# Fitting a minibinder to dihydrofolate reductase

This site on dihydrofolate reductase posed a problem of mixed chemistry. Aromatic and aliphatic side chains lay among acidic loops and exposed backbone groups, so a binder had to cover greasy surface while accommodating polar atoms that would otherwise pair with water. All structures and binding outcomes described here were computed, not measured.

Target sequence: MTKVTLYIAASLDGYIARSDGGIDWLSILDIEEEDYGYTDFYESIDAIVMGSKTYEVGLGFDKWPYPDKKSFVFTQRHLKSDREDVVFVSDTVQQALANIEAQGLENIWLVGGGALINSFLQHNLIDEYIISIIPTILGGGIQLFPPPTPEEKLELIHSKQYPSGLLQAHYKPIRLG

Starting binder: LTEEEREELVRRLFDRLFAMAGGILNRDANRPLLRRIYRRVMYGAPADADPYADADADEDAAFDAFLDRFYRR

Predicted structure:
């Protein structure tokens, strides 16, 4: 069984970036002394799923930002990578997850971008939400859950507050089936 | 810390920031933020420093060179 986790930071009012992609408001994350559980989370995952724009951002870095994890890049384009840990997939999100499970990969990080997150939401494919709530009201920007987003009831599993004012919340969907 | 060690710290901070931002990077929109982080780590500038404040021209040239190496266009 796979477990898909959305691990991401958002403003109190539900944005992940300014309209132009600005993330200056995430500055409380830019200190070495506190990683808000990121290292432990990264060690816990087996695989990464991302959209093609997120993949292209990663290629711009002088070092690939997702070392030692298999990355599945959703795209309809015929792309090639020199990296053995990058696989391009054109399947539906449901079929891709079934194939990932068949490889014995269980803990999956859904990195983004917004279109891929929305696709997973539309099919109820997110099993855990680890949301780092930044103590800022942005008032606009790129939404974490842009309408239309299916309504989903969540159970709070755990939360942790930090001296910075960041609140990290762990939610799981309530699924009665 | 040596200059190389400080640059590696900057790289780690940038990497973590973008990873927790859902893999979104807009280099141009985030240049002031990246410059502020760079100057804080490399030269000890205050964390609340104005990212648009005047700086030594050599410091800005070093930042631009670092940014071009860190993220290829």
């Amino acid at each position: 069984m796979t477990k898909v986790t959305l691990y991401i930071a958002a403003s109190l009012d539900g944005y992940i970036a300014r309209s132009d992609g600005g993330i200056d408001w995430l500055s409380i994350l830019d200190i070495e002394e506190e990683d808000y559980g990121y290292t432990d989370f990264y060690e816990s995952i087996d695989a990464i799923v991302m959209g093609s724009k997120t993949y292209e951002v990663g290629l711009g870095f002088d070092k690939w930002p997702y070392p030692d994890k298999k990355s599945f890049v959703f795209t309809q384009r015929h792309l090639k990578s020199d990296r053995e840990d990058v696989v391009f997939v054109s399947d539906t999100v449901q079929q891709a997850l079934a194939n990932i499970e068949a490889q014995g990969l269980e803990n999956i990080w859904l990195v983004g971008g917004g279109a891929l997150i929305n696709s997973f939401l539309q099919h109820n494919l997110i099993d855990e939400y680890i949301i780092s709530i930044i103590p800022t009201i942005l008032g606009g920007g790129i939404q974490l859950f842009p309408p239309p987003t299916p309504e989903e009831k969540l159970e709070l599993i755990h939360s942790k507050q930090y001296p910075s004012g960041l609140l990290q919340a762990h939610y799981k969907p309530i699924r009665l089936g | 810390l040596t200059e190389e060690e400080r640059e590696e710290l900057v790289r780690r901070l940038f990497d973590r920031l973008f990873a927790m931002a859902g893999g979104i990077l807009n280099r141009d929109a985030n240049r002031p933020l990246l410059r502020r982080i760079y100057r804080r780590v490399m030269y000890g500038a205050p964390a609340d420093a104005d990212p648009y404040a005047d700086a030594d021209a050599d410091e800005d040239a070093a930042f631009d060179a670092f940014l071009d190496r860190f993220y290829r266009r």

The binder was a 73-residue helical protein. Its first helix supplied much of the interface, helped by the following loop, the second helix and the C-terminal end. Each new design was built from, and compared with, the best one so far, called the working design. Replacements always refer to the binder, and target residues are identified as such.

## R16L

R16L, in the first helix, was expected to enhance affinity greatly. The arginine had hydrogen-bonded to the backbone of target L29 and I31 while lying against target D35 and Y38. Leucine gave up those bonds but kept the other contacts. Elsewhere, binder F18 gained target G58 and Y66, and binder R12 lost its salt bridge to target E32. A compact hydrocarbon beside the tyrosine ring may have cost less to bury than a flexible, charged arginine. This became the working design.

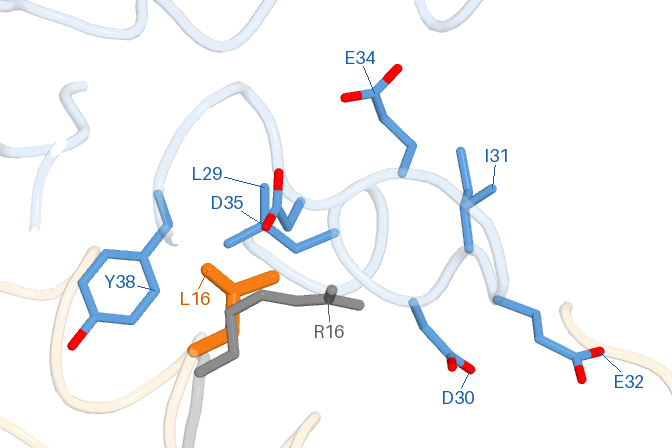
R16L near target L29, I31, D35 and Y38, with the old side chain gray, the new one orange and target residues blue. Only one of the repeated predictions is pictured each time, with dashes for its possible hydrogen bonds; the description keeps to bonds found in a majority of the models.

## L17W and L25Y

With L17W in the first helix and L25Y in the following loop, predicted affinity fell sharply. Tryptophan traded leucine's hydrophobic partners, target I23 and L29, for target L26, S27 and D30, a more polar set. Y25 kept target F61 and added V57. The indole may have fitted poorly where leucine had sat, although either replacement could have been responsible. Neither was kept.

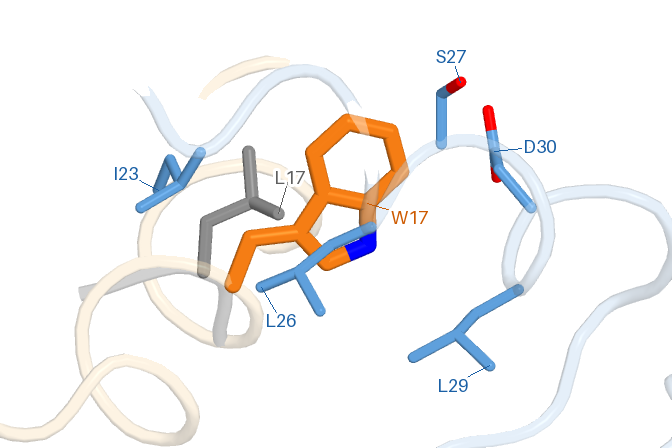
L17W with target I23, L26, S27, L29 and D30.

## A19L

A19L underperformed the working design in silico. The alanine, on the first helix, had rested against target Y38 and W109. Leucine retained both and reached target Y66, but neighboring binder F18 lost target G58 and Y66. The space between these aromatic rings probably suited a methyl group, with anything longer disturbing the neighbors. Alanine stayed.

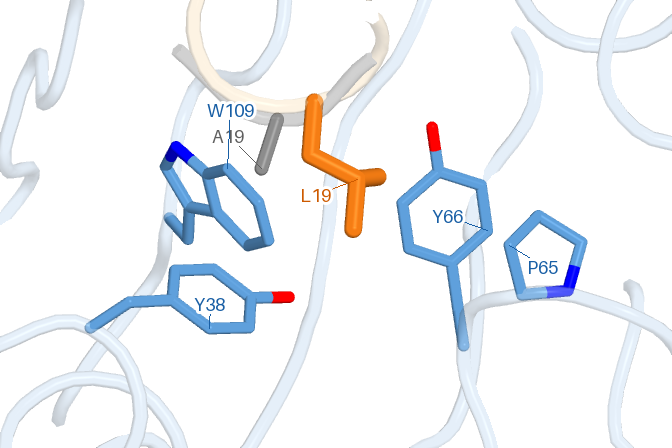
A19L among target Y38, P65, Y66 and W109.

## F18W

The predicted effect of F18W was negative. From the first helix, phenylalanine had touched target T54, V57, G58, F61, P65 and Y66, a largely nonpolar hollow between a helix and a loop. Tryptophan held only V57 and F61, suggesting that its fused rings were too large to settle there. It was discarded.

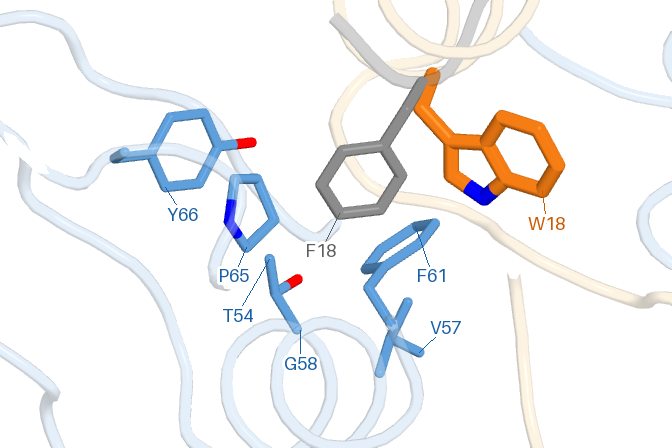
F18W beside target T54, V57, G58, F61, P65 and Y66.

## G23Y, N30K and Y71W

Together, G23Y, N30K and Y71W were predicted to impair binding severely. The complex could not be modelled reliably, so the new contacts were unknown. Previously, the binder's loop residue G23 had grazed target T54, V57 and V111, second-helix N30 had hydrogen-bonded to the backbone of target G21 and I23, and Y71 had leaned on target F61. Crowding and lost hydrogen bonds were both plausible causes. The working design stood.

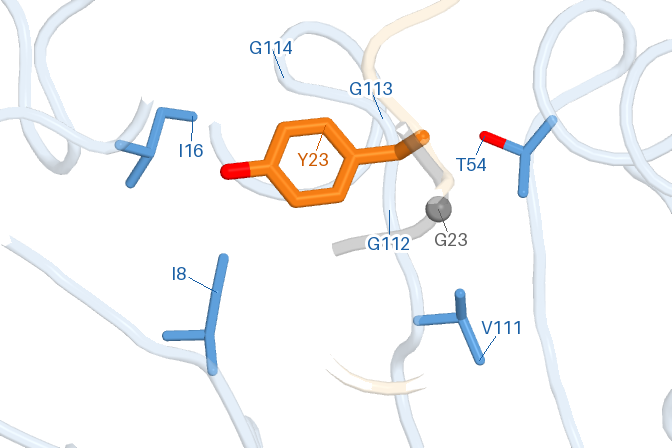
G23Y near target I8, I16, T54 and V111.

## L9F, L17F and R72I

Predicted affinity fell with L9F, L17F and R72I. In the first helix, F9 lost leucine's marginal contact with target E32, while F17 kept target I23 and L29 and added L26, S27 and D30. Near the C-terminus, isoleucine preserved the backbone pairing with target G60 but lost arginine's hydrogen bond to the backbone of target L59 and its contacts with F61 and D62. Those losses may have outweighed the wider reach of F17. All three were dropped.

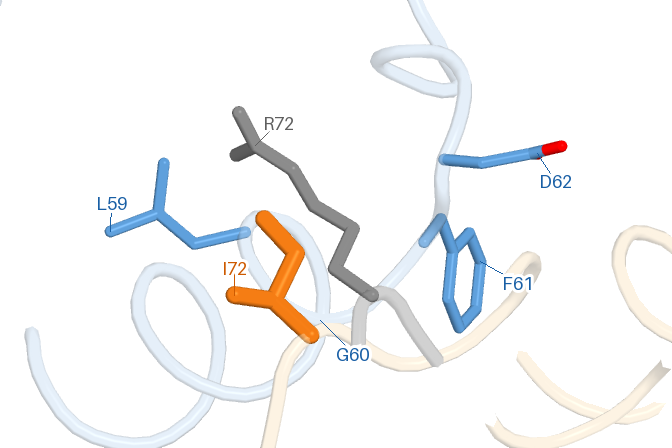
R72I alongside target L59, G60, F61 and D62.

## F18Y, M20F and G23S

The design carrying F18Y, M20F and G23S fell far behind in silico and was set aside. No trustworthy arrangement of the complex emerged. Binder F18 had occupied the hollow by target F61, M20 had reached target Y7, A9 and L29, and G23 had skirted target T54. Added hydroxyls at 18 and 23 might have been hard to accommodate, but no single replacement could be blamed.

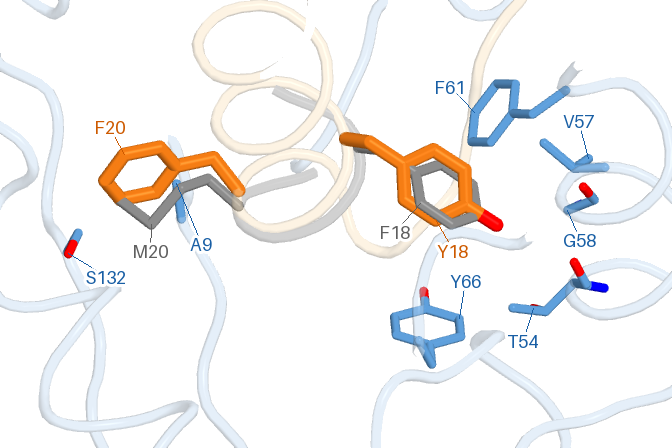
F18Y and M20F with target A9, T54, V57, F61, Y66 and S132.

## A19G and M20F

Pairing A19G with M20F had a strongly negative predicted effect. Glycine lost target Y38 and only brushed W109. Phenylalanine kept methionine's contacts with target Y7, A9 and L29, including the backbone hydrogen bond to A9, and added Y36, Y38 and S132. Since glycine both removed a contacting methyl group and tends to destabilize helices, it was the likelier liability, though it was not tested alone. The pair was not adopted.

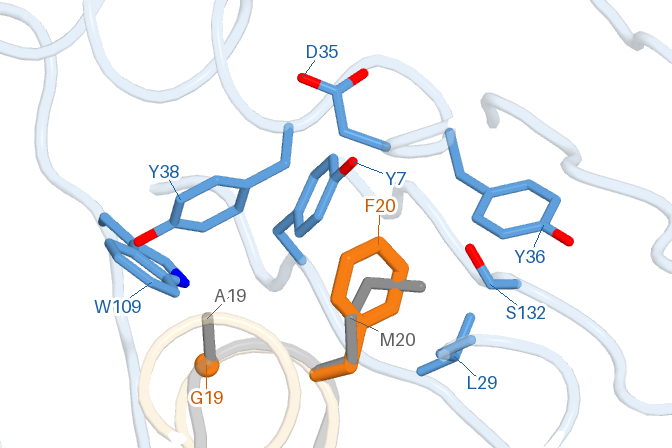
A19G and M20F among target Y7, L29, Y36, Y38, W109 and S132.

## L17V, F18I and R40H

L17V, F18I and R40H were expected to reduce affinity greatly, and the predicted binding geometry was too uncertain to interpret. Binder L17 had contacted target I23 and L29, F18 had met target F61, and second-helix R40 had formed a salt bridge with target D30. Adjacent beta-branched residues may have strained the first helix, and the shorter, usually neutral histidine was unlikely to preserve the bridge. None was retained.

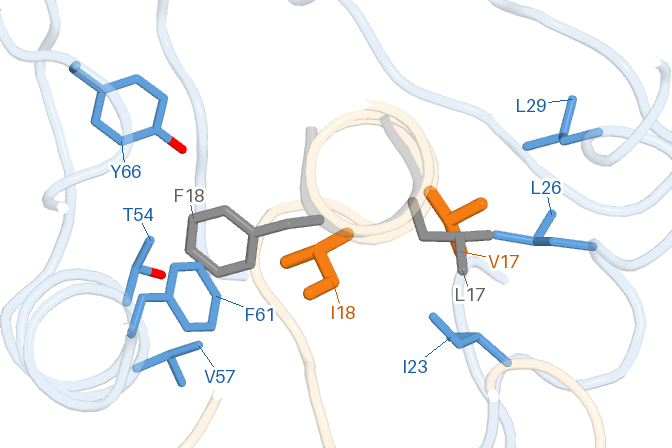
L17V and F18I near target I23, L26, L29, V57, F61 and Y66.

## R40T and R72Y

A steep drop in predicted affinity followed R40T and R72Y. Threonine lost the salt bridge to target D30 and merely skimmed target E32. Tyrosine maintained the backbone pairing with target G60 but none of arginine's other contacts along that loop. Removing two positive charges, each beside a target aspartate, plausibly weakened the edges of the interface. Both arginines stayed.

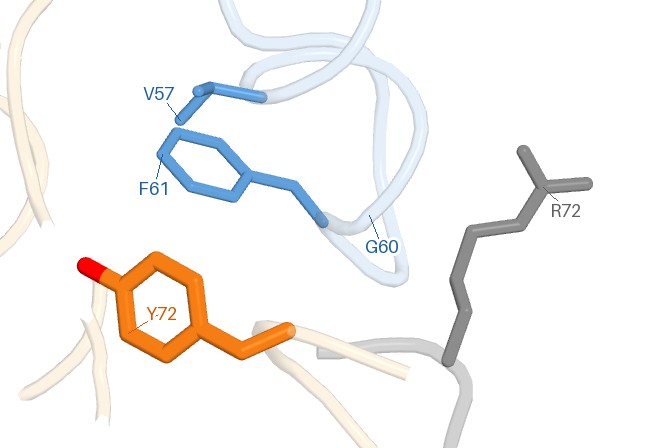
R72Y near target V57, G60 and F61, with the old binder laid onto the new pose.

## R36G and Y71R

R36G combined with Y71R was predicted to impair binding. Second-helix R36 had only lightly touched target S27, and glycine made no persistent contact. R71 gave up tyrosine's contact with target F61 for a glancing one with L59, while binder R72 lost its backbone pairing with target G60. The tyrosine may have helped seat the tail, although a glycine could also have loosened the second helix. The working design was unchanged.

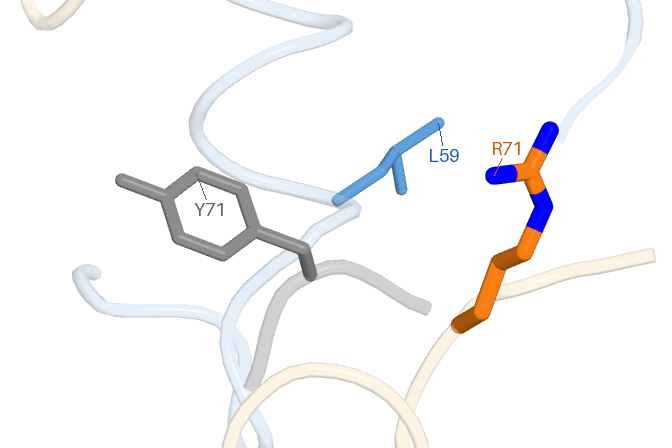
Y71R beside target L59, with the old binder laid onto the new pose.

## L17F, A19G and L33F

With L17F, A19G and L33F, the design underperformed by a wide margin in silico. F17 kept target L29 but exchanged I23 for L26 and D30, and G19 again lost target Y38. On the second helix, F33 met the same target residues as leucine had: I23, D24 and S27. The result reinforced the suspicion about glycine at 19 without isolating it, and the set was rejected.

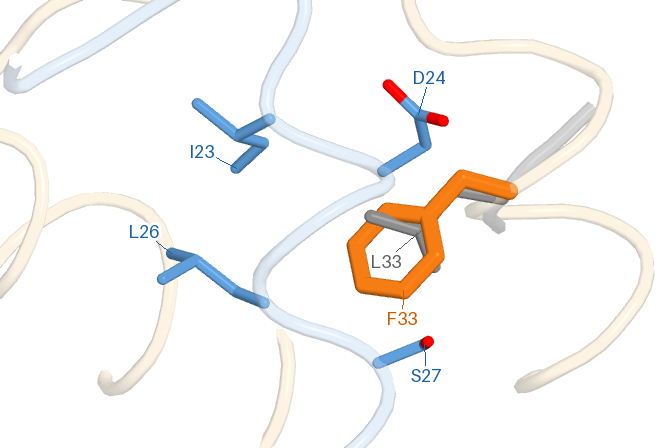
L33F against target I23, D24, L26 and S27.

## L33K

L33K alone lowered predicted affinity substantially. Lysine still touched target I23 and D24 and formed a salt bridge with D30, but lost S27. Binder F18 also lost target G58 and P65. An exposed ion pair, competing with water, probably could not repay the loss of leucine's hydrophobic cover over target I23. Leucine remained.

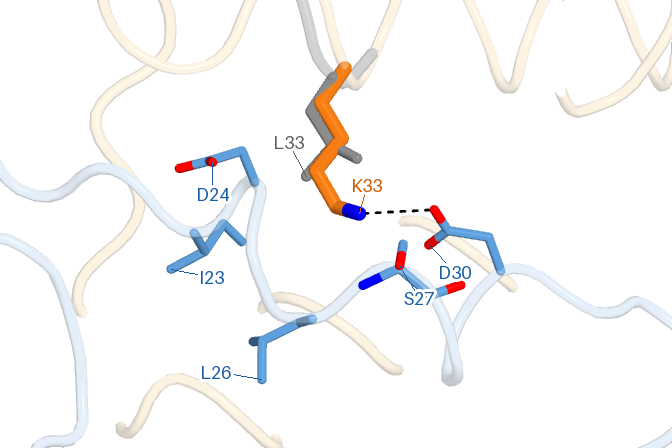
L33K with target I23, D24, L26, S27 and D30.

## A21V

A21V, late in the first helix, was expected to reduce affinity. Alanine and valine both contacted target I23, so the local contacts offered little explanation. Valine's extra bulk or weaker preference for helices may have mattered. It was not carried forward.

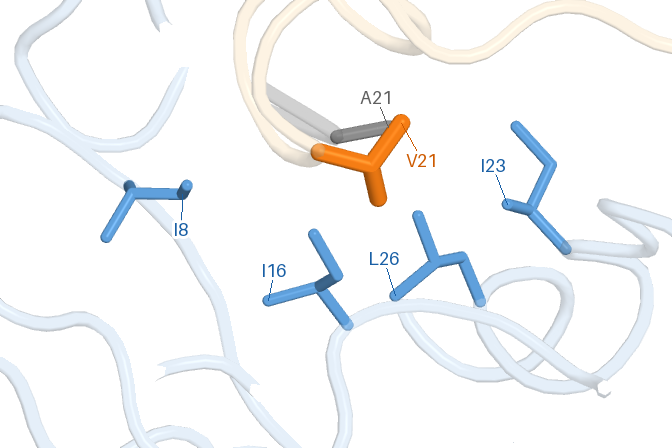
A21V near target I8, I16, I23 and L26.

## R11M and F70D

For R11M with F70D, the predicted effect was negative. In the first helix, methionine exchanged a salt bridge to target D62 for contact with target F61. In the third helix, aspartate lost phenylalanine's contact with F61 and its backbone bond to D62, and placed a negative charge near that same acid. Binder R72 also came away from target G60. Repulsion may have unseated the tail, though R11M could have contributed. Neither was adopted.

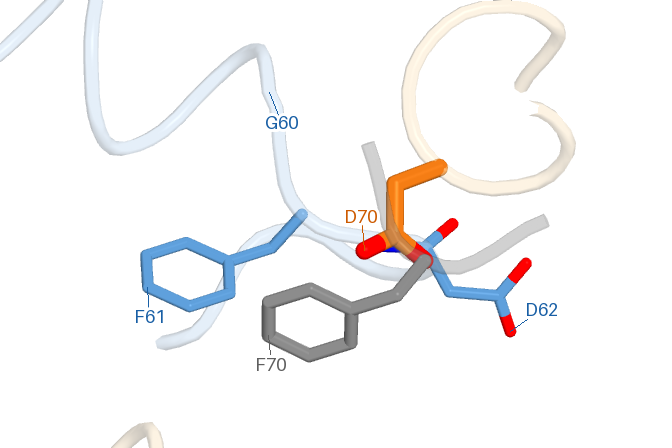
F70D beside target G60, F61 and D62.

## D15F and M20F

D15F together with M20F was predicted to improve binding. The aspartate, in the first helix, had lacked a consistent partner, whereas phenylalanine lay against target F61, K63 and P65. F20 again added target Y36, Y38 and S132 to methionine's contacts. Both rings appeared to cover more nonpolar surface, but their contributions could not be separated. M20F was evidently compatible with a predicted gain when A19 was present. This became the working design.

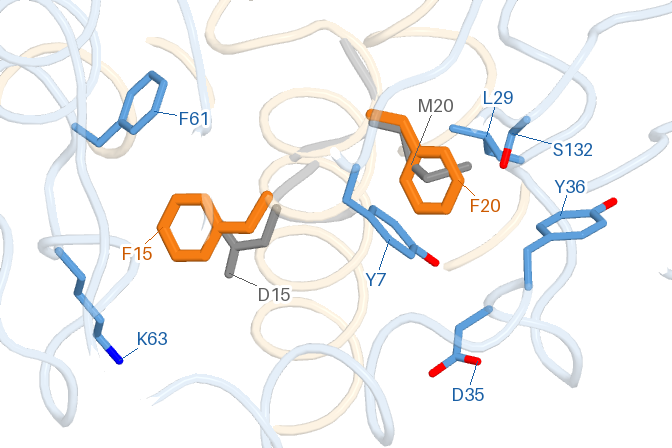
D15F and M20F with target Y7, L29, Y36, F61, K63 and S132.

## F14Y, F18L and R27K

Predicted affinity rose with F14Y, F18L and R27K. Tyrosine reached from the first helix to target F61, where F14 had made no lasting contact. L18 kept target F61 and P65 but released V57, G58 and Y66. Neither arginine nor lysine at 27, in the second helix, steadily engaged the target. Elsewhere, binder N26 gained a backbone hydrogen bond with target G21, and R36 bonded to target S27. The smaller leucine may have let Y14 and F15 share F61 more comfortably, though the credit belonged to the set, which became the working design.

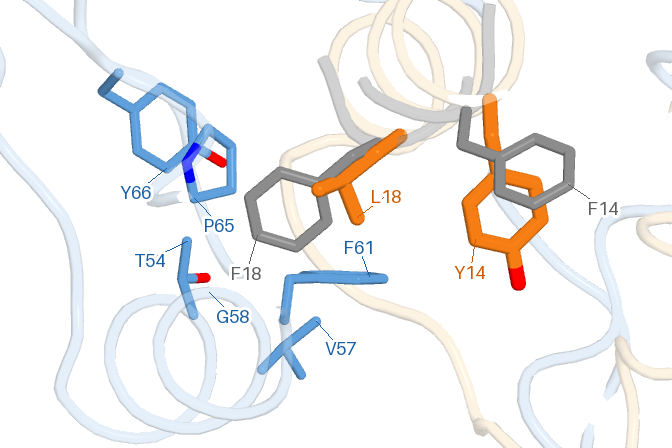
F14Y and F18L near target V57, G58, F61, P65 and Y66.

## A19T and R72W

A19T and R72W were expected to reduce affinity markedly. Threonine touched target Y38 and W109 as alanine had, but brought a branched, polar side chain between the rings. Tryptophan lost the backbone pairing with target G60 and scarcely reached it, while binder E8 lost its salt bridge to target K63. Either replacement could have caused the decline, and neither was kept.

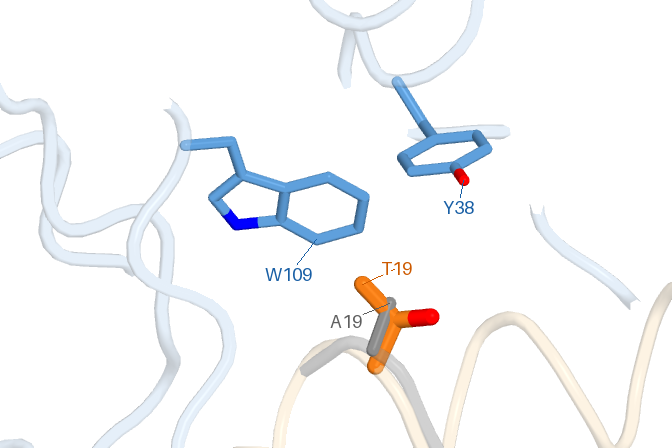
A19T beside target Y38 and W109.

## What the predictions favored

The best design carried F14Y, F15 in place of aspartate, R16L, F18L, M20F and R27K. Its interface was modelled confidently, and its predicted affinity was far above that of the starting binder.

Final binder: LTEEEREELVRRLYFLLLAFAGGILNKDANRPLLRRIYRRVMYGAPADADPYADADADEDAAFDAFLDRFYRR

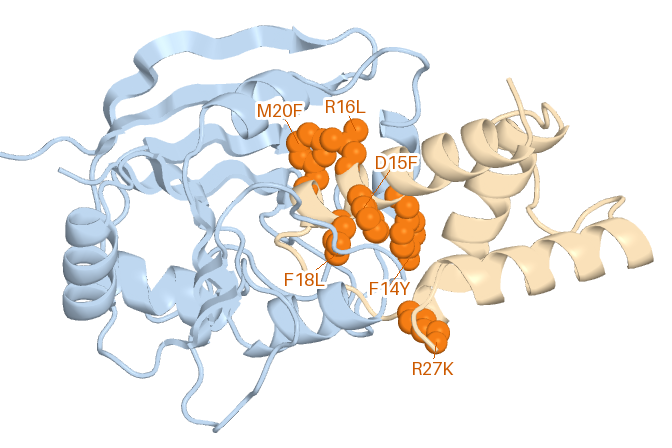
The whole final complex, with the target pale blue, the binder pale orange and side chains that differ from the start as orange spheres.

The predictions favored a largely hydrophobic first helix with carefully sized side chains. Binder L16 against target Y38 was the only gain traced to a single replacement. Aromatic Y14 and F15, with L18, gathered around target F61, while F20 reached target Y7, A9, L29 and Y36. Leucine suited position 17 beside target L29 and position 33 over target I23. Alanine was preferred at 19, against target Y38 and W109, and at 21, against target I23.

Around that core, the favored designs kept N26 and N30 bonded to the backbone of the target's D20–I23 loop, R40 paired with target D30, and F70, Y71 and R72 along target G60–D62. Support for these was less direct, since N26 was never replaced and the others changed only in combinations.

The clearest things to avoid were tryptophan at 18, leucine at 19, valine at 21 and lysine at 33. Combined replacements also cautioned against glycine or threonine at 19, aromatics at 17 and an acid at 70. Above all, the predictions favored hydrophobic side chains that fitted the available space over extra bulk or charge in the core.